Biochemist: This site on a Pseudomonadota manganese ABC transporter ATP-binding protein mixes greasy side chains with amides and acids. How does a nanobody cover the former while satisfying the latter?

The target: MAPLSVKDLSCRYTRQNNYALRDISFTAKAGTITGVLGPNGAGKSTFLKSILDLLPHEGSVKFFDGTLAKNRQKIAYIPQRSSVDWDFPVSALDVCLMGLYPRIGWLRRISKAHKEEAMHYLEQVKLQDFAHRQIGALSGGQQQRVFMARALAQQAELFLLDEPMAGVDQKTQTLLFDLFSDLKQKGKTMLIIHHNLQAASAHFDHILLLNQTLVAQGAPEQALSEDAINRAYSPIEA

The starting nanobody: DVQLQASGGGSVQAGGSLRLSCVASQNIDSFGNMGWYRQVPGSQRERVALIADESILYAGSVEGRFTISRDNAKNSIYLQMNNLKPEDSAVYYCRAHRRTDYWGQGTQVTVSS

Structural biologist: Every structure and binding outcome here is computed, not measured. Numbering runs sequentially along each chain, with no antibody scheme. Initially, the binder's CDR2 lies against target Pro39, Asn40, Leu197, Gln198, Ile229 and Tyr233. Binder Tyr37, Arg47 and Arg95 engage target Glu226, while Asn33, Arg95 and His97 meet target Asn230.

Biochemist: Is the nanobody a worse binder after Ser55→Phe?

Structural biologist: Yes, it is predicted to bind far worse. Ser55 in CDR2 rests against target Leu197, and with phenylalanine no reliable complex emerges. The ring probably lacks room. The starting design remains the current lead.

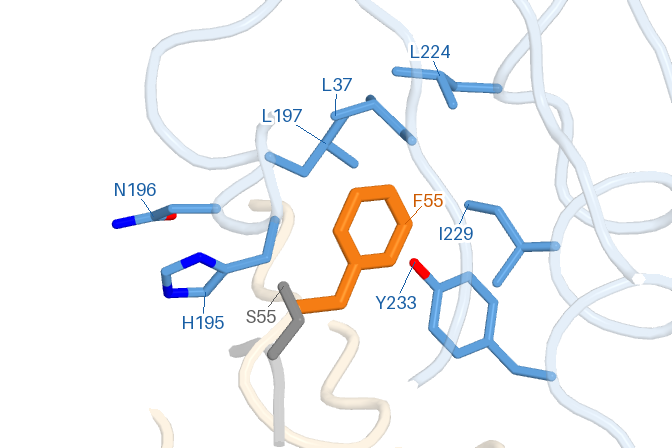
Ser55→Phe near target Leu197, with old side chains gray, new ones orange and target residues blue. Each close-up shows one of several predicted models, with close polar atoms joined by dashes; only those that persist from model to model count as bonds in the text.

Biochemist: How would you categorise Asn33→Phe + His97→Arg?

Structural biologist: As affinity-reducing, in the prediction, so neither stays. In CDR1, Phe33 trades a hydrogen bond to target Asn230 for packing against Ile229 and Tyr233. In CDR3, Arg97 still touches target Asn230 and bonds to Ser234. But binder Asp53 and Glu54 lose contacts, and either mutation could be responsible.

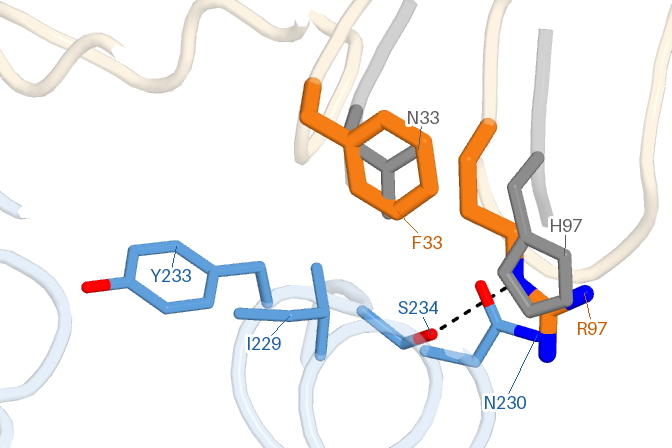
Asn33→Phe + His97→Arg beside target Ile229, Asn230, Tyr233 and Ser234.

Biochemist: Asp29→Arg + Asp53→Glu + Ile56→Thr would impair recognition. True?

Structural biologist: Not true; predicted recognition improves, making this the current lead. Ile56 only grazes the target, whereas Thr56 forms a backbone-to-backbone hydrogen bond with target Gln198. Glu53 retains aspartate's packing on target Pro39, Asn40 and Tyr233 and its bond to the Asn40 backbone. Position 29 has no lasting contact either way. The gain comes although binder Glu54 loses its bond to target Asn40 and binder Asp101 nears the like-charged target Glu226. No single mutation can claim it.

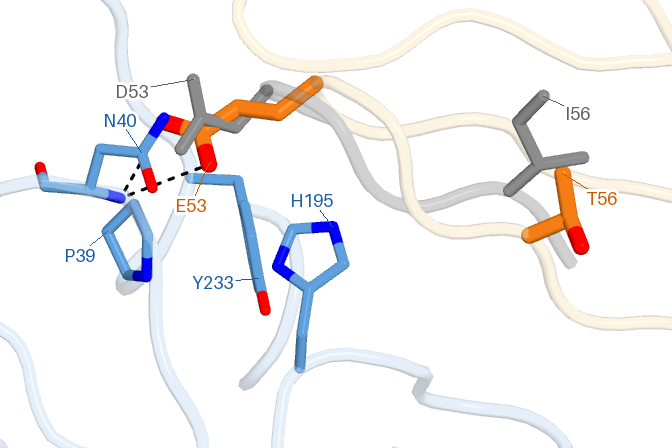
Asp53→Glu + Ile56→Thr, with target Pro39, Asn40, His195 and Tyr233.

Biochemist: What does Tyr58→His do to affinity?

Structural biologist: Nothing meaningful; predicted affinity holds steady, and tyrosine stays. Both residues pack against target Gln198 and bond to it through their backbone. Histidine adds a hydrogen bond there, perhaps one that merely replaces a bond to water.

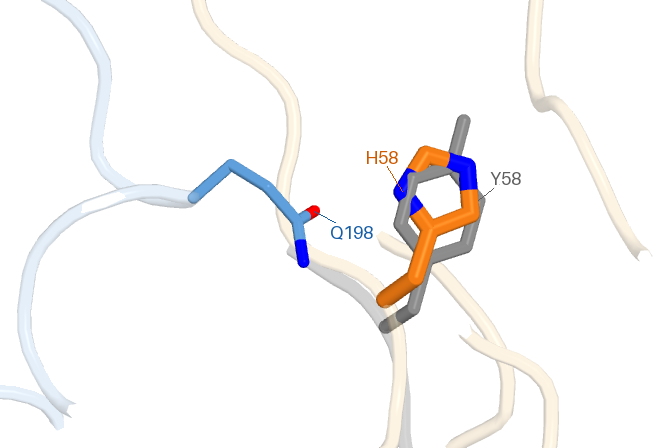
Tyr58→His beside target Gln198.

Biochemist: Could Arg95→Lys cost the binder some grip?

Structural biologist: No, the modelled grip tightens, and Lys95 joins the current lead. This CDR3 residue keeps the salt bridge to target Glu226 but drops the hydrogen bond to Asn230, and binder Arg99 loses a salt bridge to target Glu237. In exchange, binder Asn33 reaches target Ile229, while binder Arg47 and Leu57 engage target Leu224. The slimmer cation may let the surfaces settle closer.

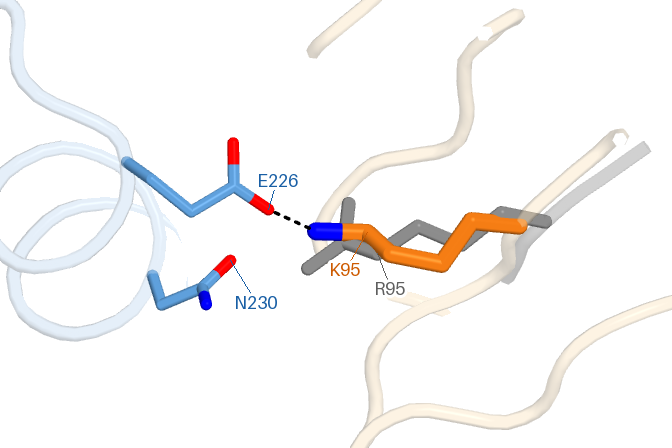
Arg95→Lys with target Glu226 and Asn230.

Biochemist: What's the likely effect of Leu57→Ser?

Structural biologist: A large predicted loss in binding, so leucine stays. In CDR2 it nestles against target Leu197, Gln198 and Leu224; serine hardly reaches the first two. The new contacts of binder Asn33 and Arg47 vanish too. A small polar group presumably leaves this greasy patch uncovered.

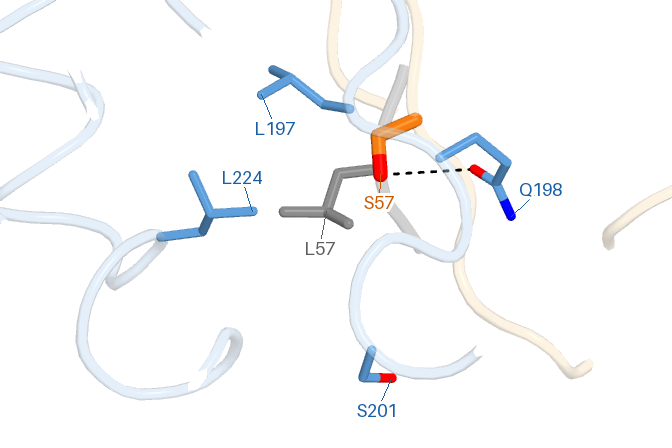
Leu57→Ser among target Leu197, Gln198, Ser201 and Leu224.

Biochemist: Does it bind worse after Gly32→Ala + Tyr58→Leu?

Structural biologist: Yes, the prediction is worse, and both are dropped. Gly32 in CDR1 skims the target's Tyr233–Pro235 loop, and alanine packs against Ser234 and Pro235. Leu58 preserves tyrosine's contacts with target Gln198. However, binder Arg98 leaves target Pro235 and binder Asn33 leaves target Ile229. This step cannot separate the two mutations.

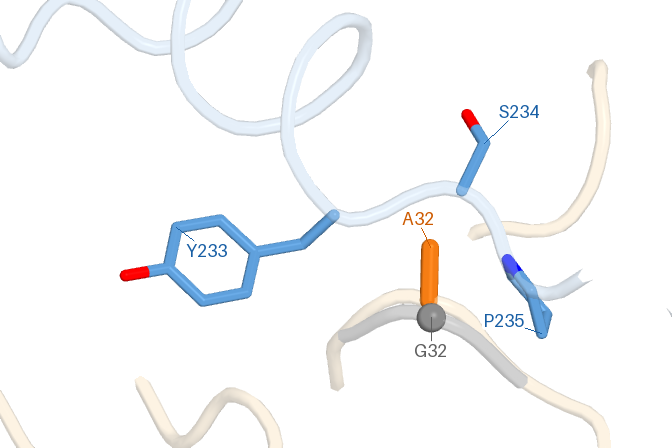
Gly32→Ala beside target Tyr233, Ser234 and Pro235.

Biochemist: Which category fits Gly32→Asp + Leu50→Ile?

Structural biologist: Strongly affinity-reducing, as computed, so the current lead stands. Asp32 presses against target Ser234 and Pro235, while Ile50 in CDR2 loses leucine's contact with target Ile229. The binder shifts, and its Glu53 releases target Pro39 and the Asn40 backbone. An unpaired charge or isoleucine's branching near the backbone could be the cause.

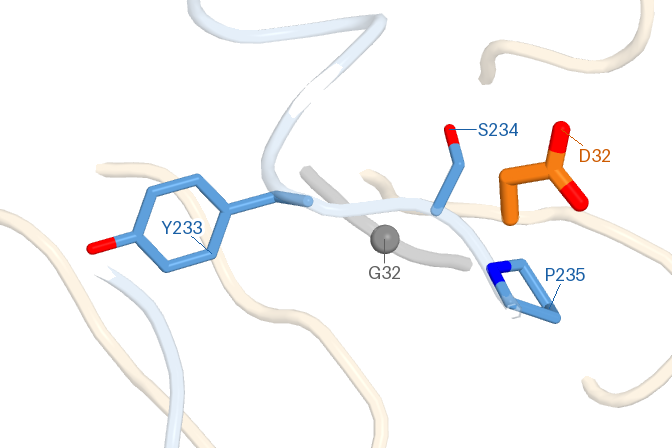
Gly32→Asp beside target Tyr233, Ser234 and Pro235.

Biochemist: Suppose I say Ala52→Arg + Glu53→Leu + Ser55→Asp would impair recognition?

Structural biologist: True; predicted recognition suffers badly, with no dependable pose, and none is kept. In the current lead, Ala52 and Glu53 lie against target Tyr233, Glu53 bonds to the target's Asn40 backbone, and Ser55 bonds to its Leu197 backbone. Arginine may crowd, leucine's side chain cannot hydrogen-bond, and aspartate puts charge beside a greasy residue; any could matter.

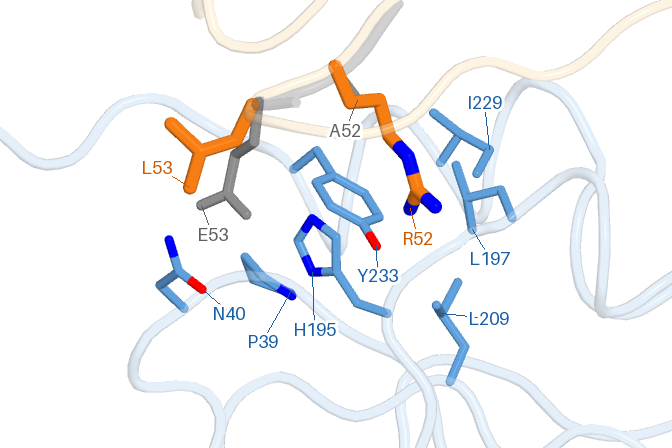
Ala52→Arg + Glu53→Leu laid onto the earlier pose, near target Pro39, Asn40 and Tyr233.

Biochemist: How does Gly32→Ser affect affinity?

Structural biologist: Expected affinity is essentially unchanged, so glycine remains. Serine packs along target Tyr233, Ser234 and Pro235, and binder Arg29 gains backbone bonds to target Ile236 and Glu237, though binder Arg98 leaves target Pro235. A side chain apparently fits here, but extra contacts need not mean extra affinity.

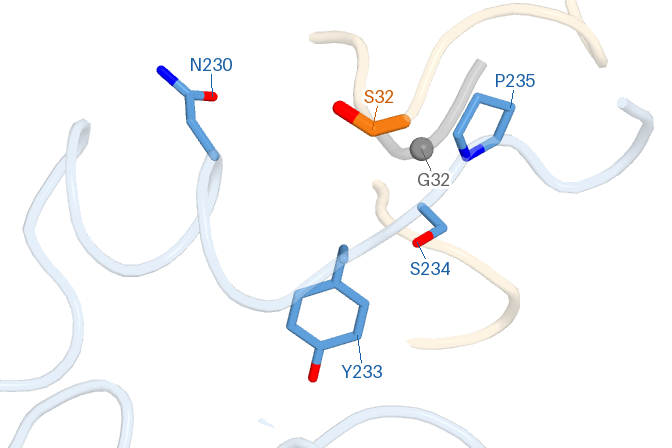
Gly32→Ser with target Asn230, Tyr233, Ser234 and Pro235.

Biochemist: Might Ser30→Lys + Gly32→Met loosen the grip?

Structural biologist: No, the computed grip tightens, and both enter the current lead. Ser30 brushes target Pro235, while Lys30 has no persistent contact. Met32 spans target Pro39, Tyr233 and Ser234, and binder His97 gains a bond to target Ser234, although binder Asn33 leaves target Ile229. A flexible, nonpolar chain plausibly suits the proline and aromatic ring, but lysine's share is unknown.

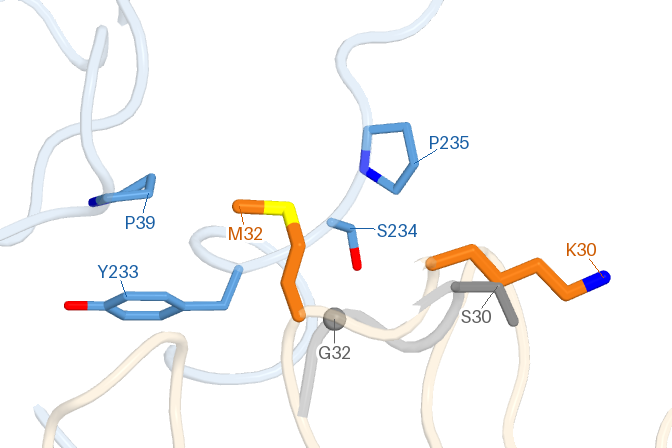
Ser30→Lys + Gly32→Met with target Pro39, Tyr233, Ser234 and Pro235.

Biochemist: What should we expect from Glu54→Asp + His97→Arg?

Structural biologist: A predicted loss in binding, so neither is adopted. Asp54 bonds to target His195, where glutamate has no stable partner. Arg97 keeps histidine's packing and backbone bond at target Asn230 but loses the bond to Ser234. Both designs carrying Arg97 fall behind, hinting that histidine fits better, though arginine never appears alone.

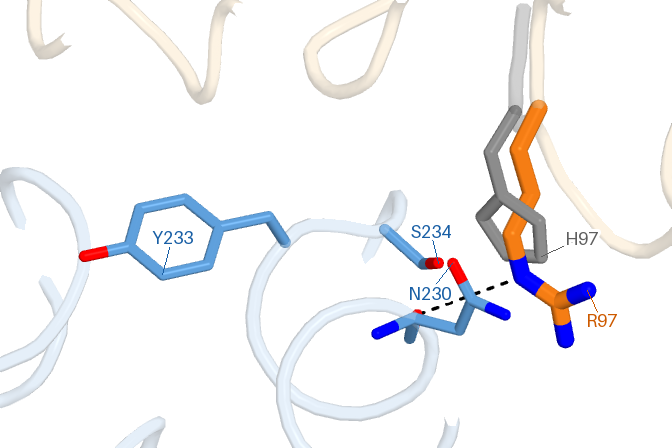
His97→Arg beside target Asn230, Tyr233 and Ser234.

Biochemist: Is it a poorer binder after Asn33→Val?

Structural biologist: Yes, it is modelled as weaker, and asparagine stays. Valine packs against target Ile229 and Tyr233 but cannot hydrogen-bond to Asn230. Binder Met32 also slips off target Pro39 and Ser234, and binder Arg47 releases the target's Leu224 backbone. The amide pairing seems worth more than added grease.

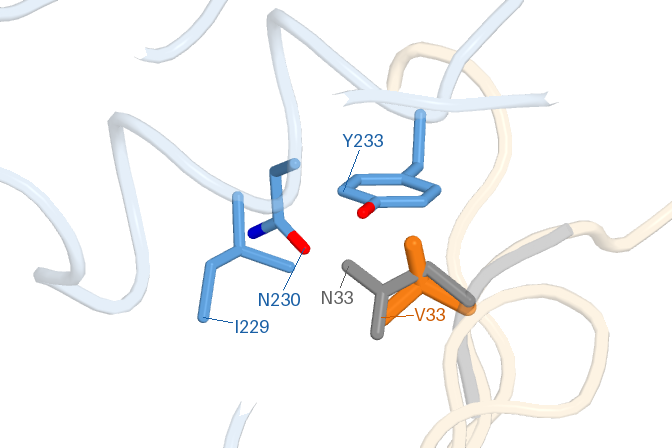
Asn33→Val with target Ile229, Asn230 and Tyr233.

Biochemist: How would you classify Asn33→Phe + Tyr58→His?

Structural biologist: Sharply affinity-reducing in the prediction, with no trustworthy complex, so both are discarded. Asn33 bonds to target Asn230 in the current lead, and Tyr58 lies against target Gln198. Since His58 is neutral in an earlier design, suspicion falls on phenylalanine, which removes the amide and adds bulk.

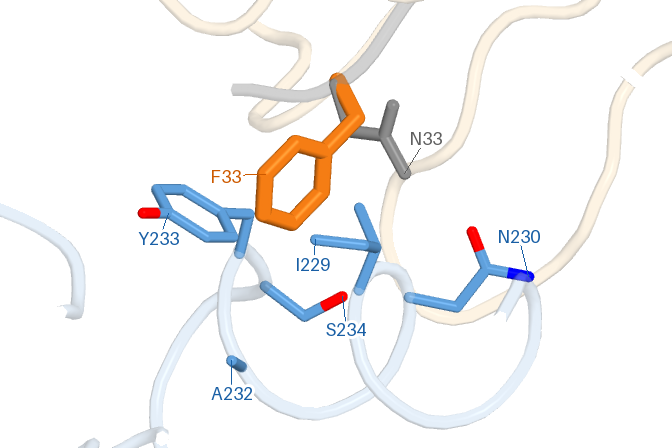
Asn33→Phe laid onto the earlier pose, near target Ile229, Asn230 and Tyr233.

Biochemist: Tyr58→His alone would impair recognition by the current lead. True?

Structural biologist: Not true; predicted recognition stays steady, and tyrosine is retained. Histidine keeps the backbone bond to target Gln198 and swaps packing for another hydrogen bond. That strengthens the case against Phe33 in the previous step.

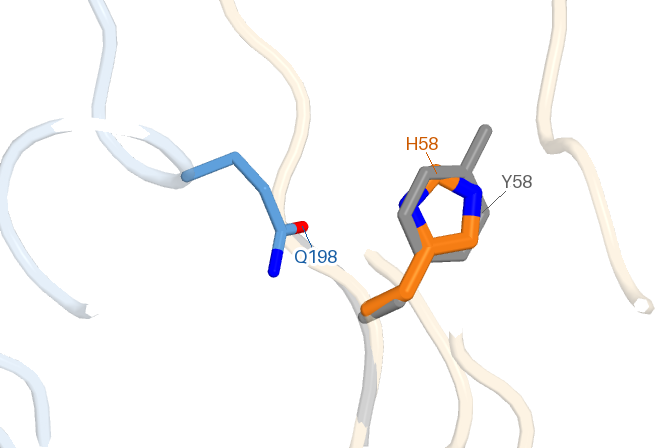
Tyr58→His next to target Gln198.

Biochemist: What does Leu50→Phe + Ser55→Thr + Lys95→Tyr do to affinity?

Structural biologist: It lowers predicted affinity greatly, leaving no credible pose, and the current lead stands. There, Leu50 lightly touches target Leu197 and Ile229, Ser55 fits against target Leu197, and Lys95 pairs with target Glu226 while now also bonding to Asn230. Tyrosine forfeits the salt bridge and the other mutations add bulk, but blame cannot be divided.

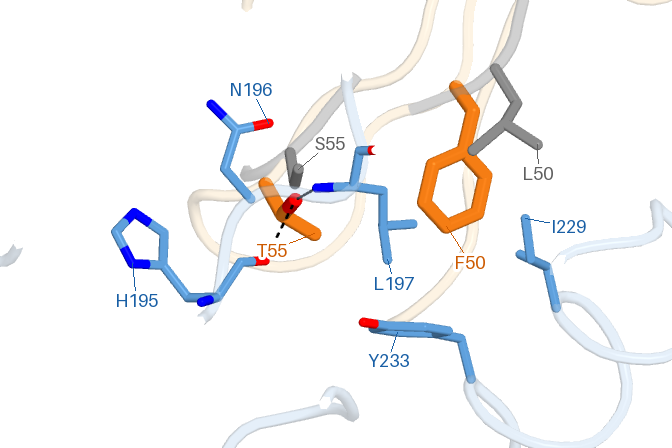
Leu50→Phe + Ser55→Thr near target Leu197, Ile229 and Tyr233.

Biochemist: Which design comes out best overall?

Structural biologist: The one carrying Asp29→Arg + Ser30→Lys + Gly32→Met + Asp53→Glu + Ile56→Thr + Arg95→Lys. It has a confidently modelled interface and is predicted to bind far better than the start.

Its sequence: DVQLQASGGGSVQAGGSLRLSCVASQNIRKFMNMGWYRQVPGSQRERVALIAEESTLYAGSVEGRFTISRDNAKNSIYLQMNNLKPEDSAVYYCKAHRRTDYWGQGTQVTVSS

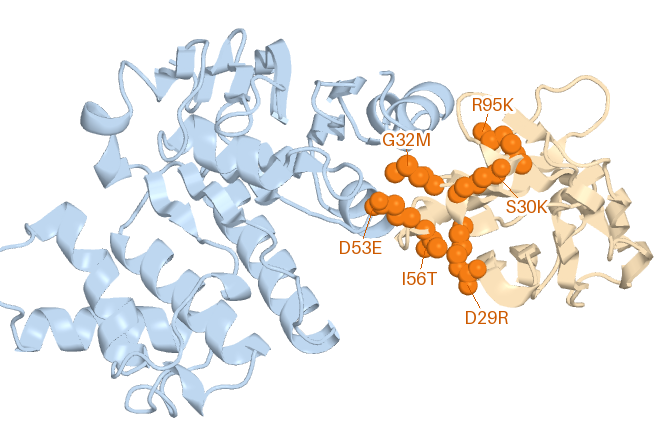
The final complex, with the target pale blue, the binder pale orange and side chains differing from the start as orange spheres.

Biochemist: So what does this target want from a binder?

Structural biologist: The predictions favor positive charge around target Glu226, from binder Arg47 and Lys95, supported by a hydrogen bond from Tyr37. They favor polar partners for target Asn230, especially binder Asn33, alongside His97. The target's Leu197–Leu224 patch suits binder Leu57, with small Ser55 nearby. Target Pro39 and Tyr233 are covered by binder Met32, Ala52 and Glu53, though these choices are never isolated. Target Gln198 bonds to the binder's backbone at positions 56 and 58, and the latter accepts tyrosine or histidine.

The predictions argue against bulk at binder position 55, a greasy replacement for Asn33 and a small polar residue at 57. Less certainly, they discourage replacing Leu50, putting arginine at 97 or removing the positive charge at 95.